Side-chain substitutions in a minibinder against CyaY

The binder covers a β-sheet face of the iron donor protein CyaY from Rickettsieae, along with neighbouring loops. This surface mixes hydrophobic side chains with polar and acidic ones.

Target sequence: MDNTEFAKLAEQTISLIAEIIETEDKDCLIDIDFQGDILTLTTNQGIFVINKHSAAKEIWLSSPISGPYHFYYTTGIANSGEFGTRSDGAMSISNRRTMSDDVTNFSSIDYRWQSKSSDDLIDILQQELKINFKNTSKT

Starting binder sequence: SEEEKKRFFTKLFKSLIKDFFIQGVPAEEVLAYLKLLKEAVENDEGVPEEFKENMIKSIEVFEEMIIEPEEEEEEESQ

Folding the sequences together gives this model.
């Protein structure tokens, strides 16, 4: 995964997390602060911090409940599948598929952000924030 | 007031988070300021104990997150 692809996926993931919390936190128990790509969540159990770390190609989470995490991308399509053909300017042919425009929850997303201890970013946040990130239409 | 103090401490923590990620302040320096913030929160008589515990825990986890966890900690500027 190159740096541009990482940044896009990480930003889309963090933005979707913020959007779901905003719409699903009906009692307004979570204060959302999203500045400079840093997502800060102030809760009655403390302050969560979520940001991408581009040099490491990781999403970093500081959870006041369960501790610090460094998450990496898993189950994605291998980028090394391209043959060594170089194409200048042909990149304009790529479709404008962006994942965040049509995605409203994590149930349709087939990649994961996992820690070395196999913790899943979305599972942790769902459990600790009491927000259903995987089925938002009926909960 | 109690609510003003809670907002003040939270704002200071958020400022240090931005110093680390956006301004590129070295982890060693951020850790030193976080230590001072924890001391200020712990010693403040105007906020509830539950807030102190939650704020201090939040700060401690952030400290652990930015310390390099590899073979040894190198506290160099970004």
């Amino acid at each position: 995964m190159d740096n541009t692809e990482f940044a896009k996926l990480a930003e889309q993931t963090i933005s979707l997390i913020a959007e779901i919390i905003e719409t699903e936190d009906k009692d307004c128990l979570i204060d959302i602060d999203f500045q400079g790509d840093i997502l800060t969540l102030t809760t009655n159990q403390g302050i969560f911090v979520i940001n991408k770390h581009s040099a490491a190609k990781e999403i970093w989470l500081s959870s006041p409940i369960s501790g610090p995490y460094h998450f990496y991308y898993t189950t994605g399509i291998a980028n090394s599948g391209e043959f060594g053909t170089r194409s200048d300017g042909a990149m304009s042919i790529s479709n404008r598929r962006t994942m965040s425009d049509d995605v409203t929850n994590f149930s349709s997303i087939d990649y994961r952000w996992q820690s070395k201890s196999s913790d899943d970013l979305i599972d942790i946040l769902q459990q600790e924030l009491k927000i259903n990130f995987k089925n938002t239409s009926k909960t | 007031s109690e609510e003003e103090k809670k907002r003040f401490f939270t704002k200071l923590f958020k400022s240090l988070i931005k110093d680390f990620f956006i301004q590129g302040v070295p982890a060693e320096e951020v850790l030193a300021y976080l230590k001072l913030l924890k001391e200020a929160v712990e010693n403040d008589e105007g906020v509830p104990e539950e807030f102190k515990e939650n704020m201090i825990k939040s700060i401690e986890v952030f400290e652990e997150m930015i310390i390099e966890p590899e073979e040894e900690e190198e506290e160099e500027s970004q």

The 78-residue binder meets the target through helices 1 and 3. Every substitution is in the binder, and each mutant is compared with the running best, initially the starting design. All structures and effects on binding are computed predictions, not measurements.

1. The first mutant changes lysine 14 to asparagine and asparagine 54 to tyrosine. Lys14, in helix 1, forms a salt bridge with target Asp33 and lies against target Thr40; Asn54, in helix 3, hydrogen-bonds to the backbone of target Asn44. The mutant ranks far lower. Asn14 only grazes its partners, and Tyr54 rests on target Gly46. Either lost polar interaction could be responsible.

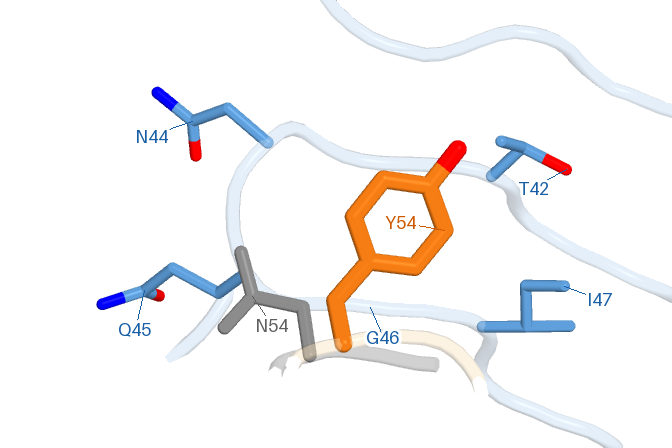
Asparagine 54 to tyrosine near target Asn44, Gln45 and Gly46, with the old side chain gray, the new one orange and target residues blue. Dashes in these pictures mark polar contacts in a single prediction; the text counts only contacts that most of the models share.

2. Isoleucine 22, which touches target Ile38, goes to histidine, and valine 61, which covers target Ser62, Ser63, Gly67 and Pro68, to tyrosine. The ranking is about the same. His22 keeps its partner, while Tyr61 shifts toward target Pro64 and Ser66, apparently trading one patch for another.

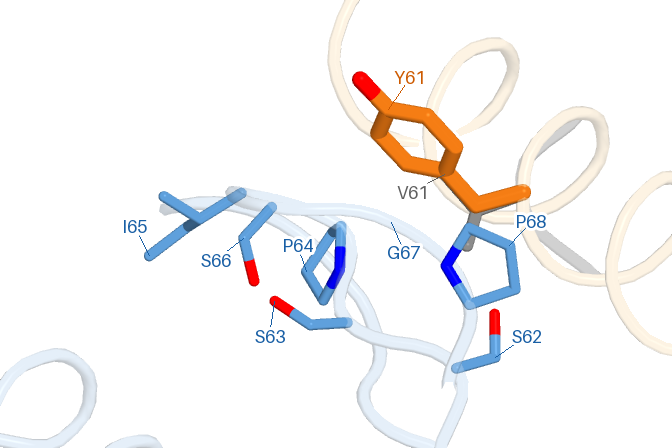
Valine 61 to tyrosine beside the target stretch from Ser62 to Pro68.

3. Lysine 14 to leucine is paired with methionine 55 to tryptophan. The lysine bridges to target Asp33, and the methionine, in helix 3, rests on target Ile47. This pair ranks worse. Trp55 spreads onto target Thr42 and Gly46, but Leu14 retains only target Thr40. The added packing may not repay the lost charge pair.

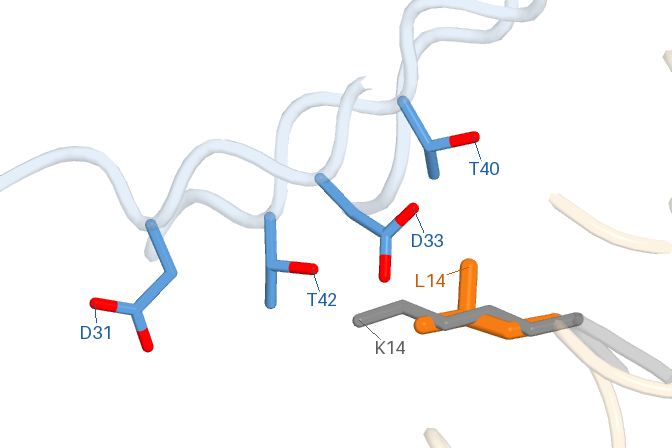
Lysine 14 to leucine near target Asp31, Asp33 and Thr40.

4. This mutant combines lysine 14 to alanine, at the contact with target Asp33, and phenylalanine 21 to leucine, where the helix 1 ring meets target Ile38, Asn51 and Trp60. It ranks far worse. Ala14 makes no stable contact, and Leu21 loses target Trp60. Suspicion falls on the repeated loss of lysine, though the leucine's share is unknown.

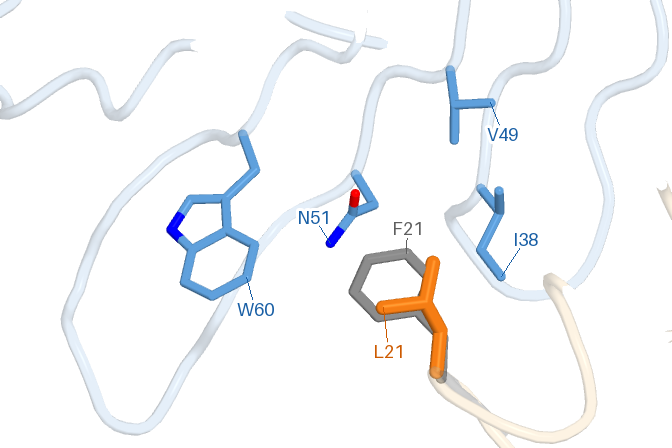
Phenylalanine 21 to leucine among target Ile38, Val49, Asn51 and Trp60.

5. In helix 1, phenylalanine 13 goes to tryptophan and isoleucine 22 to lysine. The old residues contact target Ile47 and Ile38, respectively. The result ranks lower. Trp13 adds target Val49, and Lys22 hydrogen-bonds to the backbone of target Gly36. These gains do not explain the decline.

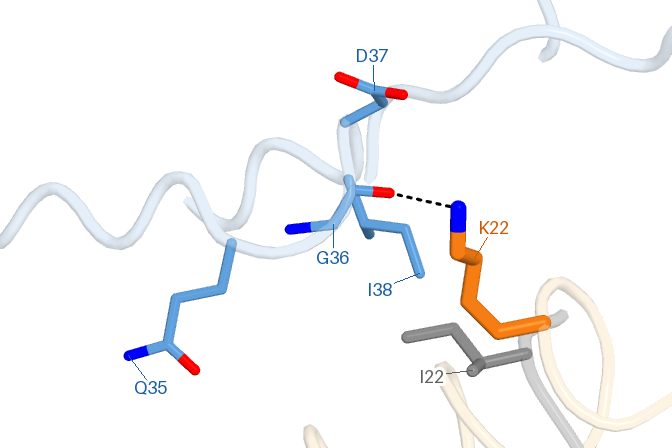
Isoleucine 22 to lysine beside target Gly36 and Ile38.

6. Phenylalanine 13 to methionine alters a contact with target Ile47, while glutamate 50 to arginine reverses a helix 3 charge that just brushes target Asn44. The ranking hardly moves. Met13 still meets target Ile47 and Arg50 stays peripheral, suggesting that neither the ring nor the negative charge is essential.

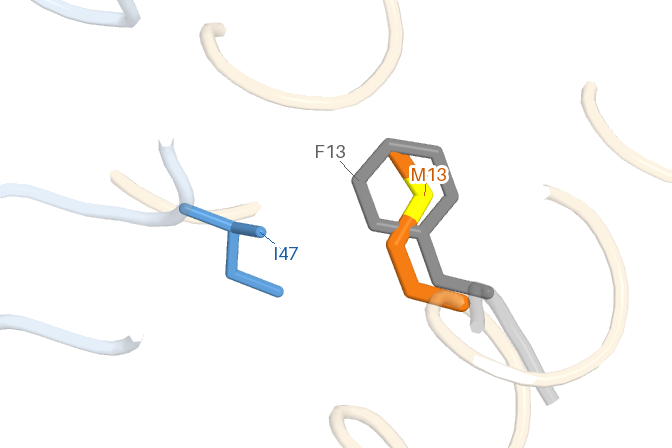
Phenylalanine 13 to methionine against target Ile47.

7. Next come isoleucine 17 to valine and methionine 55 to leucine. Ile17, in helix 1, sits on target Ile38 and Val49, and Met55 on target Ile47. The mutant ranks about level with the running best. Val17 keeps both partners, while Leu55 makes only glancing contact. This hydrophobic patch seems to tolerate modest trimming.

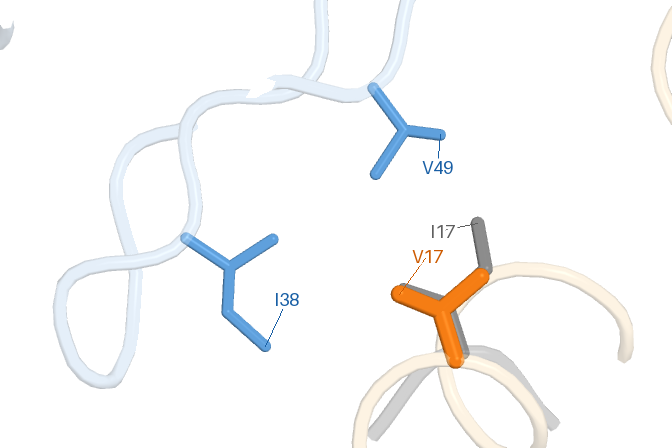
Isoleucine 17 to valine over target Ile38 and Val49.

8. Phenylalanine 13, on target Ile47, changes to tyrosine, and isoleucine 66, which skims target Trp60 from helix 3, to valine. The ranking is essentially unchanged. Tyr13 preserves the packing, and Val66 loses a contact that probably contributed little. A new salt bridge from binder Glu71 to target Lys116 brings no evident net gain.

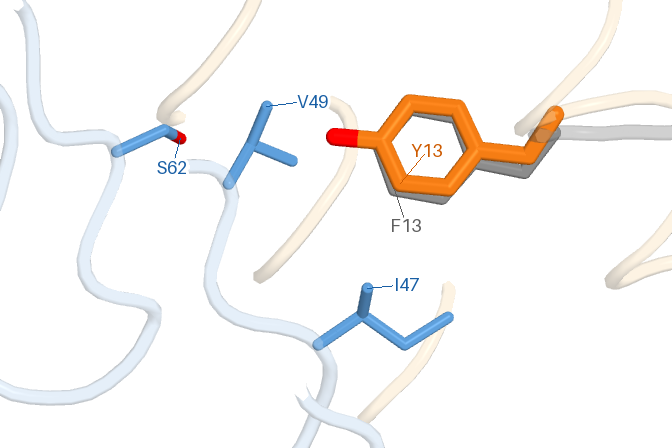
Phenylalanine 13 to tyrosine near target Ile47, Val49 and Ser62.

9. The substitutions are isoleucine 22 to phenylalanine, at the contact with target Ile38, and lysine 57 to tyrosine, where helix 3 leans on target Pro64. Together they rank worse. Tyr57 stays on the proline, but Phe22 finds no lasting partner, and binder Val61 loses target Ser63. The larger ring may fit poorly at position 22.

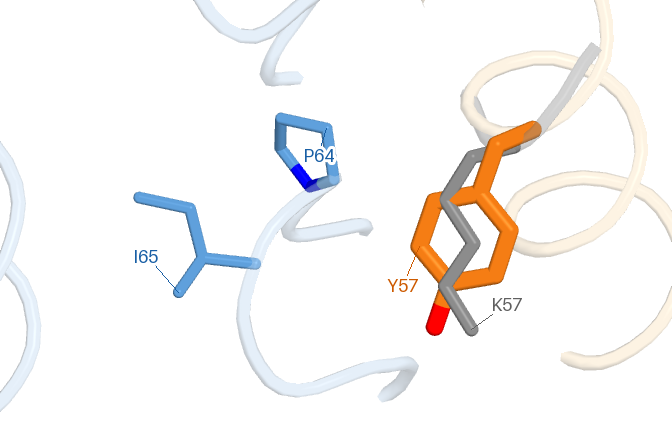
Lysine 57 to tyrosine beside target Pro64 and Ile65.

10. Lysine 14, the partner of target Asp33, goes to tyrosine, and proline 69, a helix 3 residue with no stable target contact, to glutamine. This mutant ranks lower. Tyr14 packs broadly and hydrogen-bonds to target Thr42, while Gln69 reaches target His53 and Trp60. Binder Lys18 takes over the salt bridge, but hydrophobic contacts elsewhere disappear. Every uncharged replacement of Lys14 has accompanied a decline, which suggests that its charge matters.

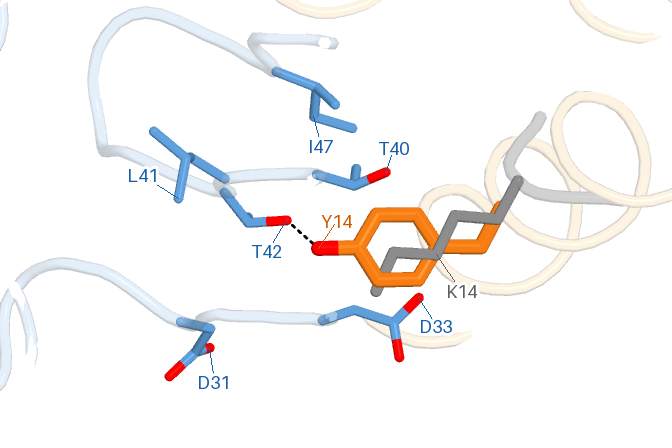
Lysine 14 to tyrosine near target Asp33, Thr40, Thr42 and Ile47.

11. Leucine 36 to glycine falls in helix 2, with no steady target contact; asparagine 54 to lysine replaces the residue bonded to the backbone of target Asn44. The pair ranks much like the running best. Gly36 remains off the interface, and Lys54 keeps packing on target Gln45 without the hydrogen bond. That bond looks dispensable, pointing further toward position 14 in mutant 1.

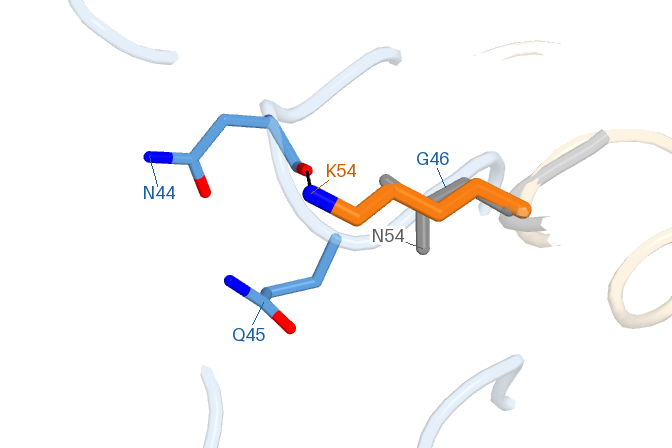
Asparagine 54 to lysine beside target Asn44, Gln45 and Gly46.

12. Methionine 55 to leucine returns, now with glutamate 64 to aspartate in the same helix. The original side chains lie on target Ile47 and Pro68, respectively. No clear change in rank follows. Both shorter replacements scarcely reach their partners, so close packing at these sites probably adds little.

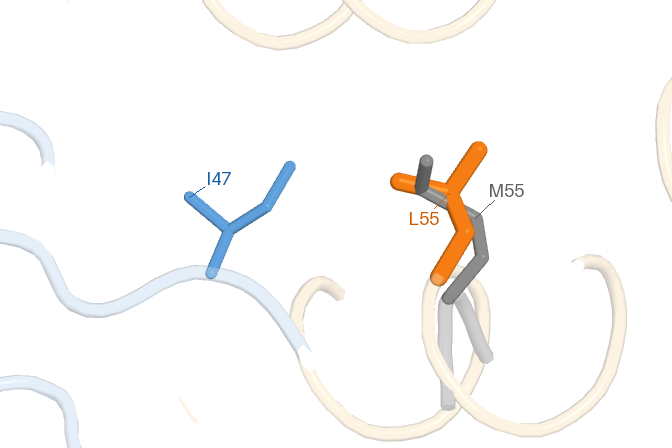
Methionine 55 to leucine next to target Ile47.

13. In helix 3, phenylalanine 62 goes to leucine and methionine 65 to phenylalanine. Phe62 contacts target Val49 and Ser62; Met65 lies over target Trp60, Leu61, Ser62 and Pro68, its backbone hydrogen-bonded to target His70. The mutant ranks worse. Leu62 nearly leaves the surface, and Phe65 keeps the packing but not the hydrogen bond. Lost bulk at 62 or a rigid ring at 65 could be the cause.

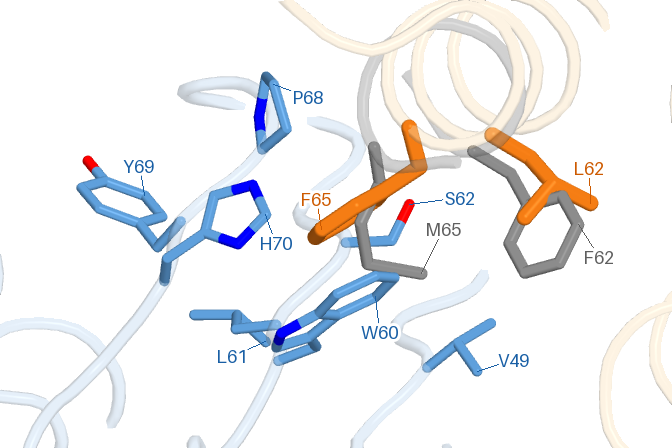
Methionine 65 to phenylalanine and phenylalanine 62 to leucine near target Val49, Trp60, Ser62 and His70.

14. Methionine 55, on target Ile47, changes to asparagine, and methionine 65, on the target strand around Trp60, to isoleucine. A lower ranking results. Asn55 hardly reaches its partner, and Ile65 loses target Leu61 and His70. Since Leu55 loosens the same contact without penalty, the likelier causes are polarity at 55 or branching at 65.

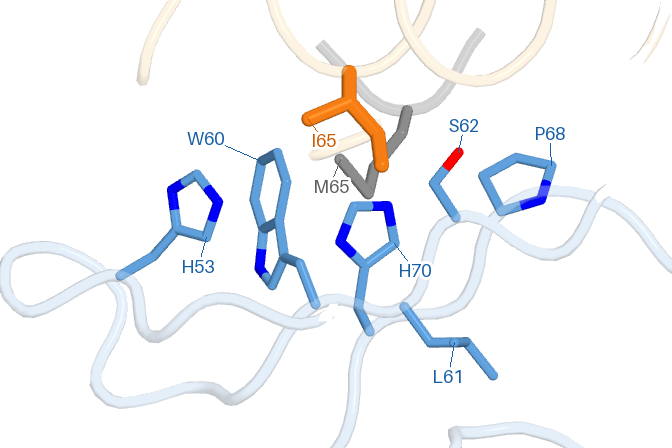
Methionine 65 to isoleucine near target Trp60, Leu61, Ser62 and His70.

15. Phenylalanine 21 to leucine is joined by methionine 65 to glutamine. Both old side chains touch target Trp60, with Phe21 also on target Ile38 and Asn51. The mutant ranks higher and becomes the running best. Leu21 again gives up the tryptophan. Gln65 still packs on target Trp60 and Pro68, and hydrogen-bonds to target Ser62, His70 and the Leu61 backbone. Its amide plausibly satisfies polar groups that a hydrophobic side chain merely covers, although neither substitution is tested alone.

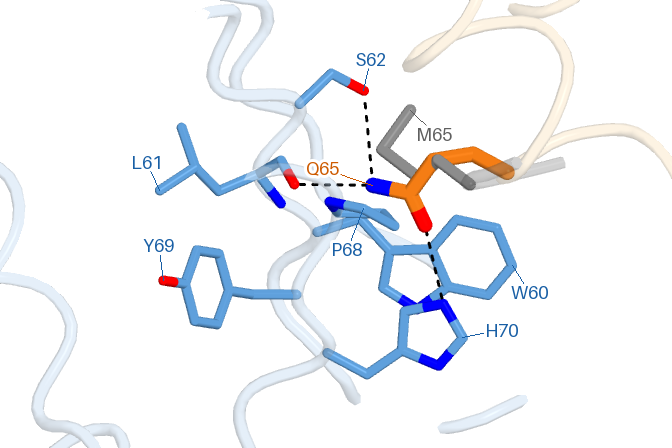
Methionine 65 to glutamine among target Trp60, Leu61, Ser62, Pro68 and His70.

16. With Leu21 and Gln65 in place, isoleucine 22, on target Ile38, goes to glutamine, and proline 69, without a steady partner, to alanine. This combination ranks better and is carried forward as the running best. Gln22 keeps its packing and hydrogen-bonds to the backbone of target Gly36, while Ala69 settles on target Trp60. Binder Glu68 and Glu72 gain hydrogen bonds to target His70 and His53, respectively. Removing proline may let helix 3 end more regularly. Yet Lys22 made the same backbone bond, and Gln69 also removed proline, in lower-ranking mutants, so side-chain identity and accompanying substitutions probably matter.

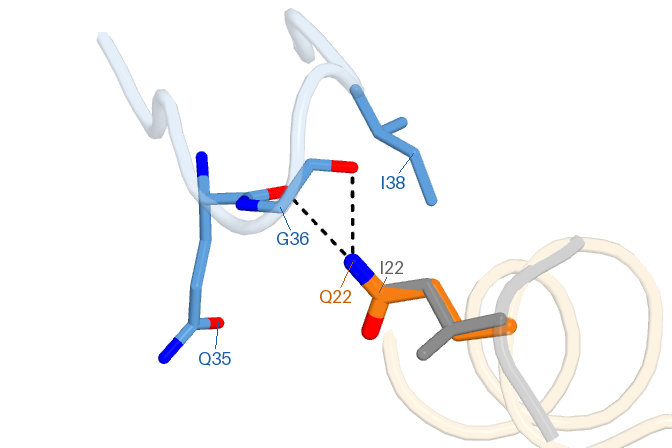
Isoleucine 22 to glutamine beside target Gln35, Gly36 and Ile38.

17. Glutamate 50 to glutamine and glutamate 64 to leucine neutralize side chains that graze target Asn44 and rest on target Pro68, respectively. The ranking holds roughly steady. Gln50 has no persistent contact, and Leu64 stays on the proline. Neither charge appears important.

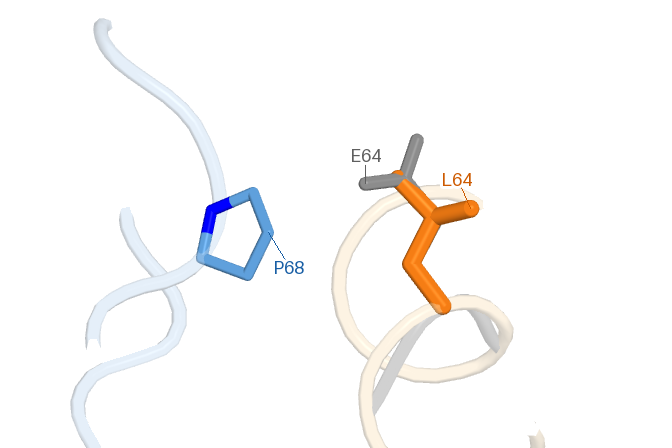
Glutamate 64 to leucine against target Pro68.

18. Threonine 10, touching target Ile47 from helix 1, goes to methionine, and glutamate 68, hydrogen-bonded to target His70, to aspartate. The mutant ranks about the same. Met10 adds target Thr42, and Asp68 keeps the hydrogen bond while reaching target Trp60. Binder Lys14 exchanges its salt bridge for a hydrogen bond to target Thr42, so that bridge can apparently be offset when the lysine remains.

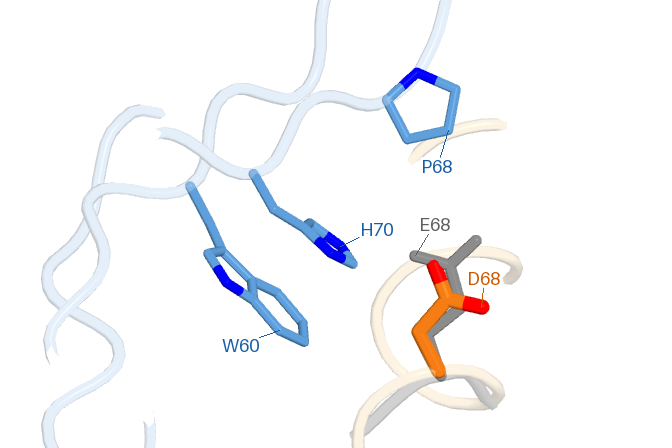
Glutamate 68 to aspartate near target Trp60, Pro68 and His70.

The overall best is mutant 16, carrying Leu21, Gln22, Gln65 and Ala69. It ranks far higher than the starting design, and its interface is predicted with confidence.

Final binder sequence: SEEEKKRFFTKLFKSLIKDFLQQGVPAEEVLAYLKLLKEAVENDEGVPEEFKENMIKSIEVFEEQIIEAEEEEEEESQ

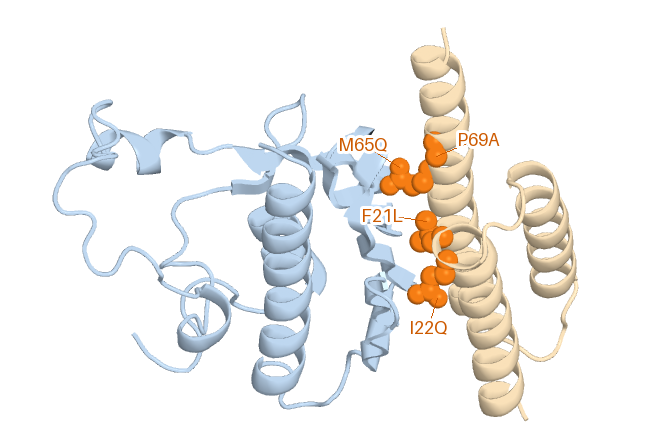
The final complex, with the target pale blue, the binder pale orange and side chains that differ from the start as orange spheres.

The predictions favor a hydrophobic centre bordered by well-placed polar groups. Binder positions 13, 17, 21 and 55 cover target Ile47, Val49 and Ile38, where moderately sized, largely nonpolar side chains serve. Lysine is favored at binder position 14, facing target Asp31 and Asp33. At binder position 65, the best design uses glutamine to combine packing on target Trp60 with hydrogen bonds to the target backbone and His70. It also places glutamine at 22 beside target Gly36, alanine at 69 against target Trp60, and acidic residues at 68 and 72 toward the target's histidines. Binder positions 50 and 64 appear permissive.

The predictions argue against uncharged residues at binder position 14 and, more tentatively, against tryptophan at 13 or 55, asparagine at 55, lysine or phenylalanine at 22, leucine at 62, and phenylalanine or isoleucine at 65, each seen only alongside another substitution. On this surface, matching the local chemistry is expected to help binding more than adding bulk.